Student: The target is a bacterial N-(5'-phosphoribosyl)anthranilate isomerase, and the binder is a 64-residue miniprotein.

Target sequence: MSRSSRSTWPRTSTPCGASPGSRSRGCRRWPGPGVGCRPRAWSAVSSDRSGSIPAAQRADGLPQLKICCIASPEEAALAVRHGATALGVVSAMPSGPGVVSPATISAVLGAVPPGIDTFLLTSRQSATGLVAHHREHPATTLQLVDHVPVHDLVALRAARQGVTLVQVIHVTGPEALDAARAVAPFVDALLLDSGNPAAAVRELGGTGRAHDWAISARIREAVDLPVWLAGGLHAGNVARAVEVVRPHGVDVCSGVRTEGRLDPGKLAAFASALGRGGGSAAAATSR

Starting binder: MDDLVEALRTIVEALRRNPNLDASSLRRFIRVVEALMERADPDDAEARRELQDAYDDLQSRLRR

Structure prediction before any mutation:
């Protein structure tokens, strides 16, 4: 009789069954030189990857605040004055708003104070292209807006060891959890875009529907990495989104803008909804 | 799986070229190797041996 499968690598997270998937049969994979075995670094310790503590354990409990689509040094300064801990600048890509010239990217990066993270948004998908991009614009962080093959992520890591890698996950449905798990070992953080305009029926995370943020919360609980929450956030919904998802940080673009420009009143309201308050030199809180 | 084989090759070469990786980089590569080990074809004995060797090297460096 025929066999159903010729190749047997893991299919799902169920685990420990057949040869390729057997590694999760309760705990471990093959290496068992000596099963002995519970080598701490192998499977049993995986739940301990808390080098970066989920937001609930941060000293002040406040999520990080990322303001995206920064279009000038003046916008960068305004965002920082209102409590931004990270800023995003958008490089050339096939589509999407917020793109600025390479000269503007350089001007923005040169104007950001030490201690504020800079996210270069890039749609390049090869290690060679990403390395060149980061060399041209040495931001603290590469925000990978498109899929990058695992071997390219590893090559990028090897070539640019000091850069933080953040992979965007578009949360359009439960399949986003599998996508997040697949990439999590190869990057430093995830950014969940909970709004997807391609969704057939407006199941956008930014609409405030509990279903949308529920998937994001499941992702945050399933991975050991910092998770940034994005997608349609504004002062009116961000406190609820943080309560549901408990992210490491939040990312906002249009929710703090009026006619495309950063709006100081909306920035202040957004920061206040996160508990940052803005005005007091409470900046001594976290970094 | 060819993607994962290329990733292993890249790790092995990076470890060879960079004898003085700092602890943060070592932990990142350990996470990568653990993920590759989880996904490796259990019938590919050469890949499994190379992954184990990389893992042992990384752990040894982290202890220095």
């Amino acid at each position: 009789m025929s066999r159903s499968s010729r190749s047997t690598w893991p299919r799902t997270s169920t685990p420990c069954g057949a040869s390729p998937g057997s590694r999760s049969r309760g705990c471990r994979r093959w290496p068992g030189p000596g099963v002995g075995c519970r080598p701490r670094a192998w499977s049993a310790v995986s739940s301990d990857r808390s080098g970066s503590i989920p937001a609930a354990q941060r000293a002040d409990g406040l999520p990080q605040l990322k303001i995206c689509c920064i279009a000038s040094p003046e916008e960068a300064a305004l965002a920082v004055r209102h409590g931004a801990t990270a800023l995003g600048v958008v490089s050339a890509m096939p589509s999407g708003p917020g793109v600025v010239s390479p000269a503007t990217i350089s001007a923005v990066l040169g104007a950001v104070p030490p201690g504020i993270d800079t996210f270069l948004l890039t749609s390049r998908q090869s290690a060679t292209g990403l390395v060149a991009h980061h060399r041209e614009h040495p931001a603290t962080t590469l925000q990978l807006v498109d899929h990058v093959p695992v071997h390219d992520l590893v090559a990028l890591r090897a070539a640019r060891q000091g850069v933080t890698l953040v992979q965007v996950i578009h949360v359009t449905g439960p399949e986003a959890l599998d996508a997040a798990r697949a990439v999590a070992p190869f990057v430093d953080a995830l950014l969940l875009d909970s709004g997807n305009p391609a969704a057939a029926v407006r199941e956008l995370g930014g609409t405030g529907r509990a279903h949308d943020w529920a998937i994001s919360a499941r992702i945050r609980e399933a991975v050991d990495l910092p998770v940034w929450l994005a997608g349609g956030l504004h002062a009116g919904n961000v406190a609820r989104a943080v309560e549901v998802v408990r992210p490491h940080g939040v990312d906002v673009c249009s929710g703090v803008r009026t006619e495309g420009r950063l709006d100081p009143g909306k920035l202040a309201a957004f920061a206040s909804a996160l508990g940052r308050g803005g005005g007091s030199a409470a900046a001594a809180t976290s970094r | 799986m060819d993607d994962l084989v290329e990733a292993l090759r890249t790790i092995v070469e990076a470890l060879r070229r960079n004898p003085n990786l700092d602890a943060s980089s070592l932990r990142r590569f350990i996470r990568v190797v653990e993920a590759l080990m989880e996904r490796a074809d259990p019938d590919d004995a050469e890949a499994r041996r190379e992954l184990q060797d990389a893992y042992d090297d990384l752990q040894s460096r982290l202890r220095r």

How do they fit together?

Tutor: The structures and the effects on binding all come from computation, with nothing measured. Two of the binder's three helices make most of the contacts. On helix 1, D3 hydrogen-bonds to the target's V150 backbone and H151, while A7, T10 and I11 lie against target V154. On helix 2, V32, A35 and L36 gather around target F186, and R28 and R31 form salt bridges with target D188. Each mutant is compared with the best design so far, the reference.

Student: Binder V32 rests against target F186. What does V32I do?

Tutor: Computed binding goes up sharply, making this the reference. The binder moves a little, and I32 reaches target V154 and R157 as well as F186. Its extra carbon probably fills space between the two target helices.

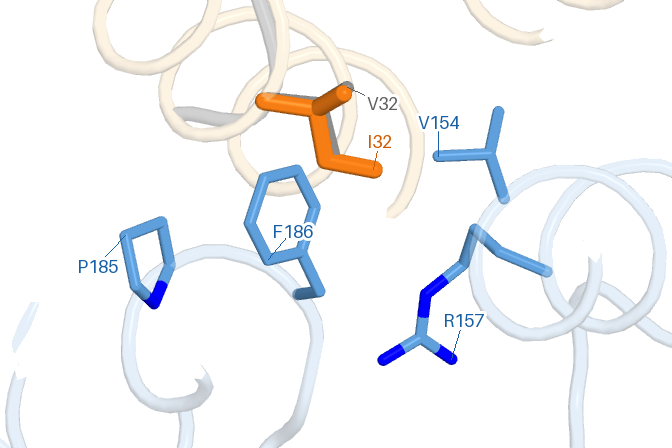
V32I beside target V154, R157, P185 and F186, with the old side chain gray, the new one orange and the target's residues blue. Only one of the repeated predictions is pictured each time, with dashes for its possible hydrogen bonds; the text goes by what most predictions agree on, which may be fewer bonds.

Student: Binder R28 pairs with target D188 and hydrogen-bonds to the Q161 backbone, but lies against the similarly charged R157. How about R28Q?

Tutor: That brings a large predicted loss. Q28 hydrogen-bonds to target R157 and D188, but the salt bridge and the bond to Q161 are gone. The charge pairing seems worth more than relief from the repulsion.

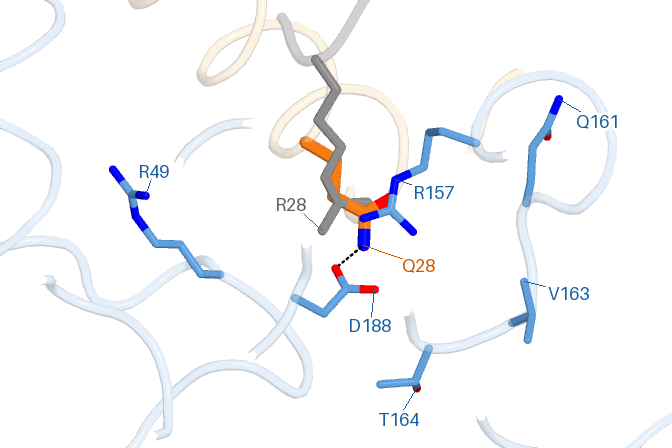
R28Q with target R157, Q161 and D188.

Student: What about T10V, R28K and R48L together? Binder T10 touches target V154 and A155, R28 is as before, and R48 now lies against target W9.

Tutor: Predicted affinity increases, and all three carry forward. V10 meets the same nonpolar pair, which may suit it better than threonine. K28 keeps the salt bridge to target D188, and L48 has no lasting contact. Binder N18 also gains a hydrogen bond to target Q161. We cannot tell which mutation deserves the credit.

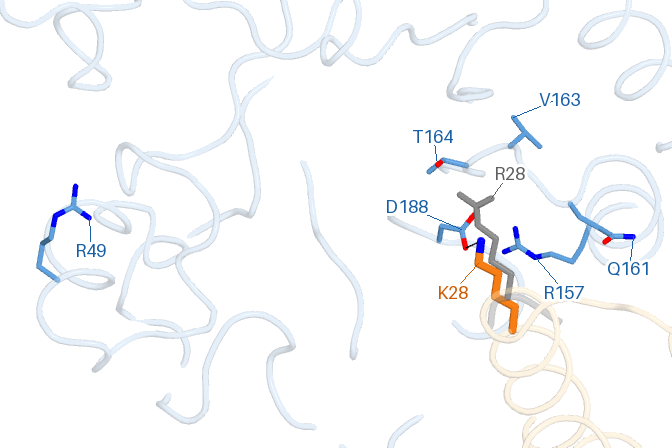
R28K with target R157, Q161 and D188.

Student: And D3L, R31Y and E34Y? Binder D3 hydrogen-bonds to target V150 and H151, R31 touches target P185, and E34 has no regular partner.

Tutor: This mutant ranks far lower, and its placement is too uncertain to read contacts from. Leucine cannot make aspartate's side-chain hydrogen bonds, which may matter, but either tyrosine could contribute too.

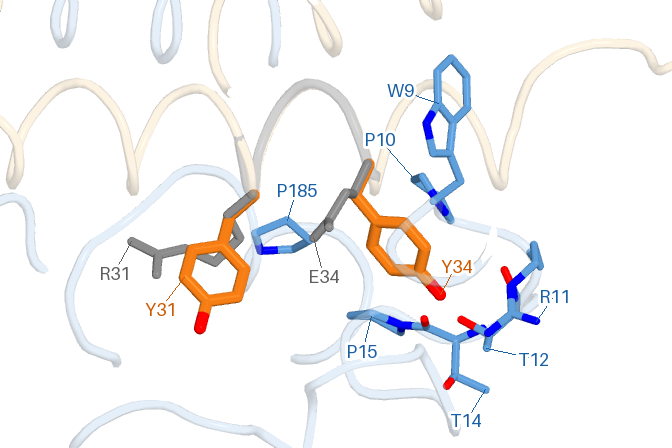
R31Y and E34Y overlaid on the reference's pose, with target W9, R11, P15 and P185.

Student: Binder D43 is in a loop, with no stable contact to the target. What happens with D43G?

Tutor: Predicted binding is essentially unchanged, so the reference stays. Glycine finds no partner either, consistent with a position outside the interface.

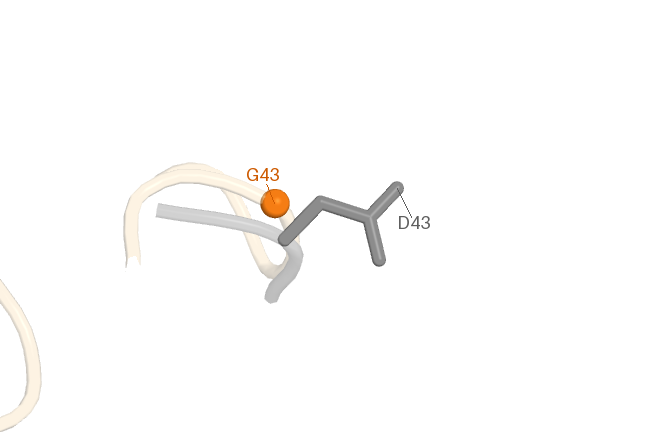
D43G, with no target residue near enough to draw.

Student: Binder S60, on helix 3, also lacks a partner. Does S60D matter?

Tutor: It ranks about level and is not kept. The added negative charge has no consistent contact with the target, which probably explains the indifference.

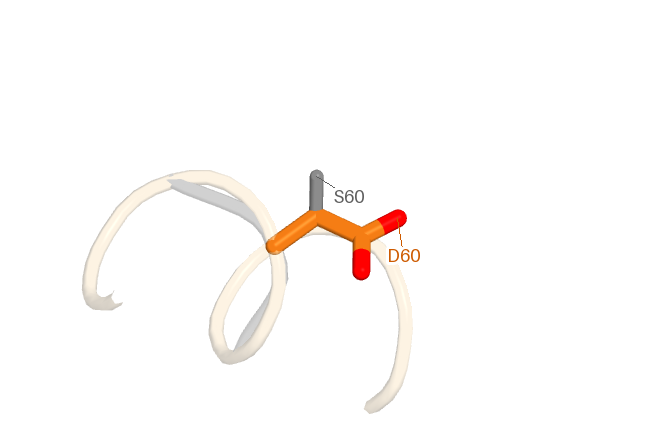
S60D, with no target residue within drawing range.

Student: Take D3P, R31K and R39M. Binder D3 and R31 sit as before, while R39 touches target A182 and F186 and hydrogen-bonds to the backbone of R181 and A182.

Tutor: Predicted affinity decreases, so we keep the reference. P3 only grazes target H151, K31 has little contact with P185, and M39 just brushes F186. Losing hydrogen bonds at both positions 3 and 39 is a plausible cause, though their shares cannot be separated.

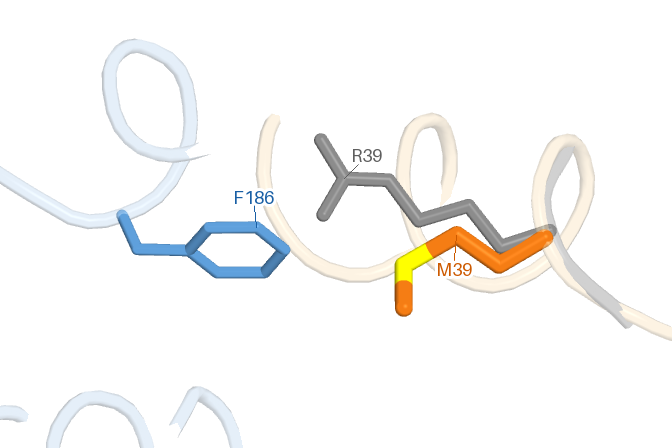
R39M beside target F186.

Student: What about D3E alone? It keeps the charge of the aspartate that bonds to target V150 and H151.

Tutor: Computed binding goes down steeply. E3 touches target P149 and H151, but the hydrogen bonds disappear. Backbone NH groups demand a precisely placed acceptor, and one extra carbon probably carries the carboxylate past that spot. Charge alone does not seem sufficient.

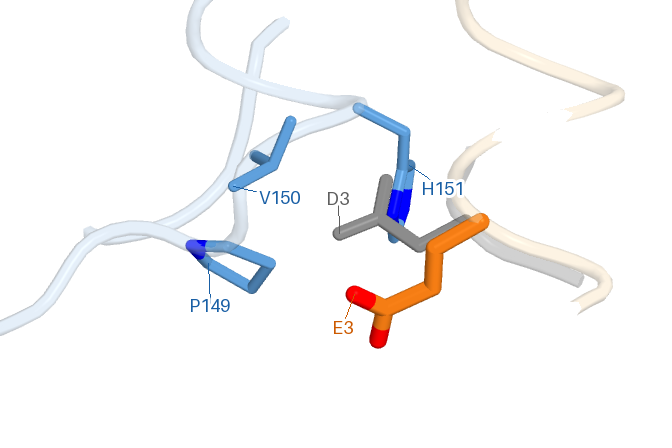
D3E with target P149, V150 and H151.

Student: Binder M37 lies against target W9 in the reference. How does M37I fare?

Tutor: There is no clear predicted gain or loss, and M37 stays. The binder adopts a different pose, with I37 against target W30 and W42. Trading one tryptophan contact for others may roughly balance out.

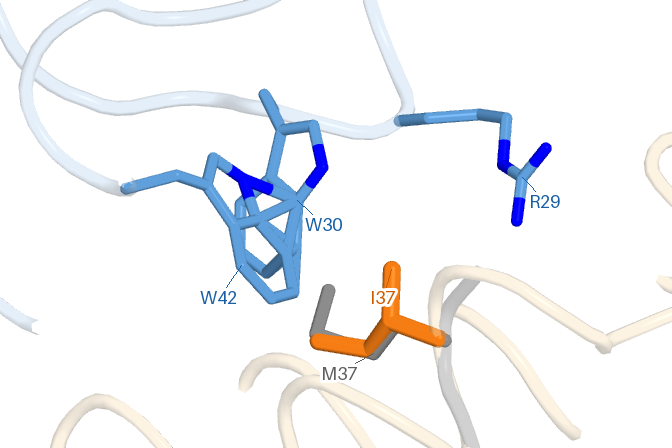
M37I with target R29, W30 and W42.

Student: Binder L21, in a loop, leans on target Q161. And L21M?

Tutor: Computed binding holds about steady, leaving the reference in place. M21 meets target Q161 only lightly, while binder S25 gains a hydrogen bond to it, perhaps compensating.

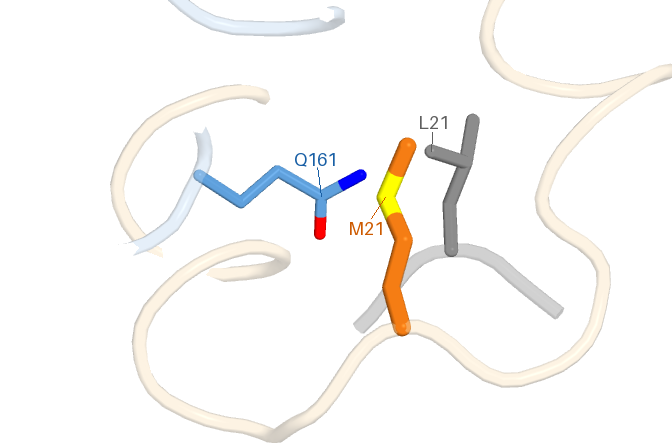
L21M beside target Q161.

Student: Binder I11 now only skims target V154. What does I11L do?

Tutor: Predicted binding is improved, and this becomes the reference. L11 also only skims V154. The binder settles a little differently: M37 picks up target W30, while L4 leaves target V150 and R31 leaves target P185. These contacts do not clearly explain the gain. Leucine's greater preference for helices might help.

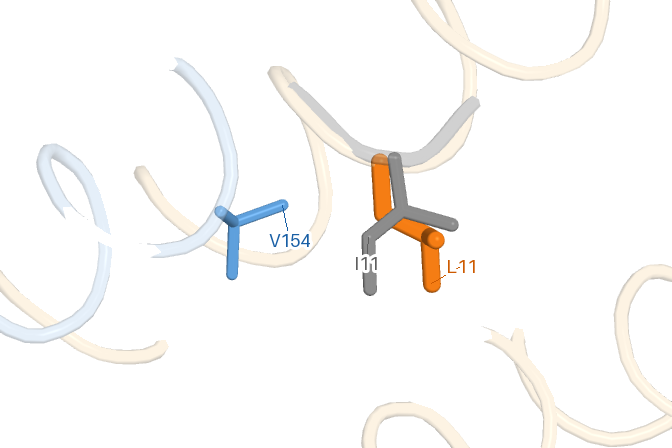
I11L beside target V154.

Student: Consider D3A, L8Y and S25D. Binder D3 still bonds to target V150 and H151, L8 has no steady partner, and S25 lightly touches target Q161.

Tutor: The result is a large predicted loss. D25 gains a salt bridge with target R160 and Y8 finds no partner, but A3 keeps only a faint contact with target H151. Given D3E, I suspect the missing hydrogen bonds, although this mutant does not isolate them.

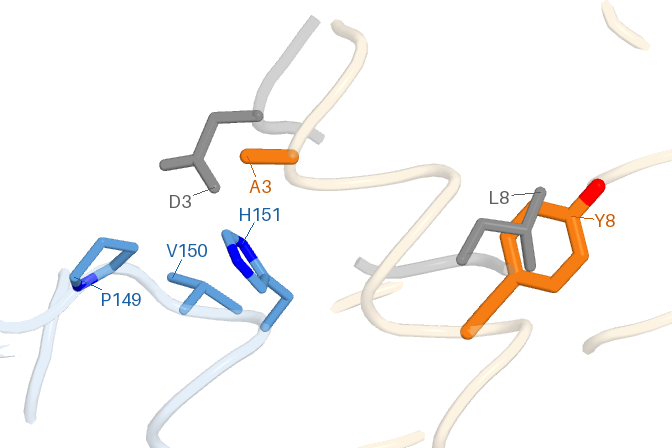
D3A and L8Y, with target P149, V150 and H151.

Student: How about L21Q, I32D and A35G? Binder L21 touches target Q161, I32 touches V154 and F186, and A35 touches P185 and F186.

Tutor: Predicted affinity decreases greatly. Q21 and G35 retain only slight contact with their partners. D32 forms a salt bridge with target R157, but puts a charge against nonpolar V154 and F186. The cost of stripping water from that charge may outweigh the bridge, and glycine may loosen the helix. The blame could be shared.

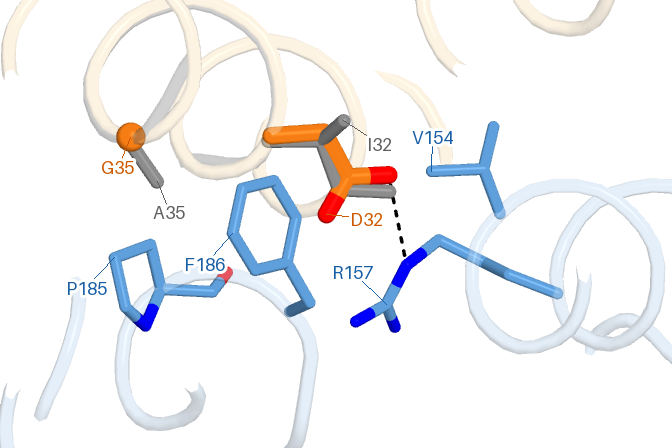
I32D and A35G with target V154, R157, P185 and F186.

Student: Binder Q52, on helix 3, makes glancing contact with target R29. What about Q52G?

Tutor: It ranks much the same and is left behind. G52 is only marginally in touch with target W9, so this position seems to contribute little.

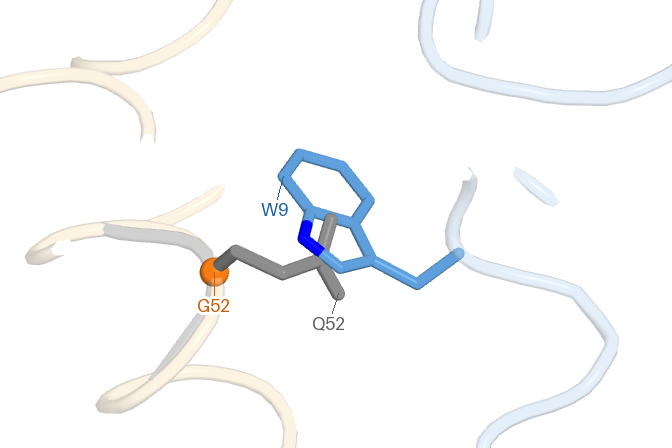
Q52G near target W9.

Student: Binder A45, on the same helix, has no persistent target contact. And A45R?

Tutor: Predicted binding is unchanged, or nearly so, and the reference stands. Even the long arginine finds no lasting partner, presumably explaining the lack of effect.

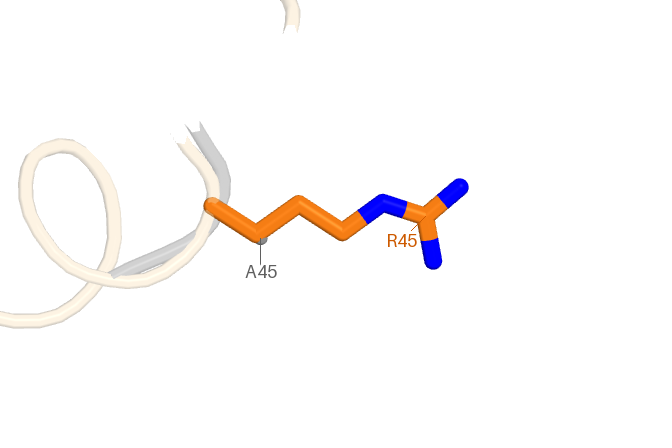
A45R, with no target residue close enough to show.

Student: Which design comes out best overall?

Tutor: The one carrying T10V, I11L, R28K, V32I and R48L. It ranks far higher than the start, and its interface is predicted with confidence.

Final binder: MDDLVEALRVLVEALRRNPNLDASSLRKFIRIVEALMERADPDDAEALRELQDAYDDLQSRLRR

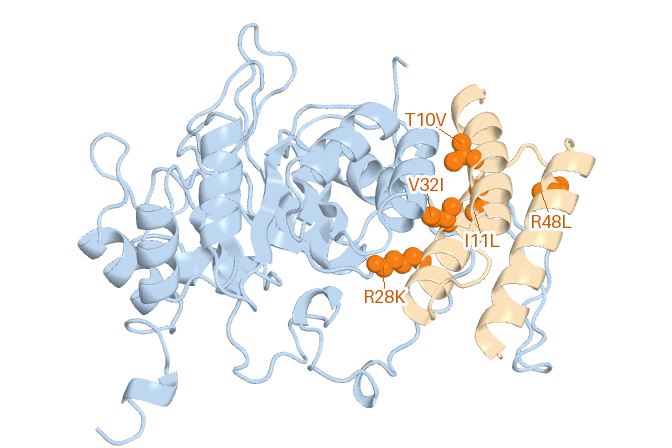
The whole final complex, with the target pale blue, the binder pale orange and the side chains that differ from the start as orange spheres.

Student: So what does this target want from a binder?

Tutor: The predictions favor nonpolar side chains across the target's V154, A158, P185 and F186, flanked by well-placed polar groups. Isoleucine at binder position 32 gives the largest predicted gain, and V10, F29, A35 and L36 cover the surrounding surface. Leucine is preferred to isoleucine at 11, for uncertain reasons.

At the edges, they favor aspartate at binder position 3 for target V150 and H151, and a positive side chain at 28 for target D188. Binder R39, which bonds to the target's A182 backbone, looks worth keeping, though it was never changed alone. Positions 43, 45, 52 and 60 tolerate the substitutions tried.

They argue against replacing binder D3, even with glutamate, and against neutralizing position 28. Less directly, they also discourage putting a charge at 32 or trimming A35 to glycine.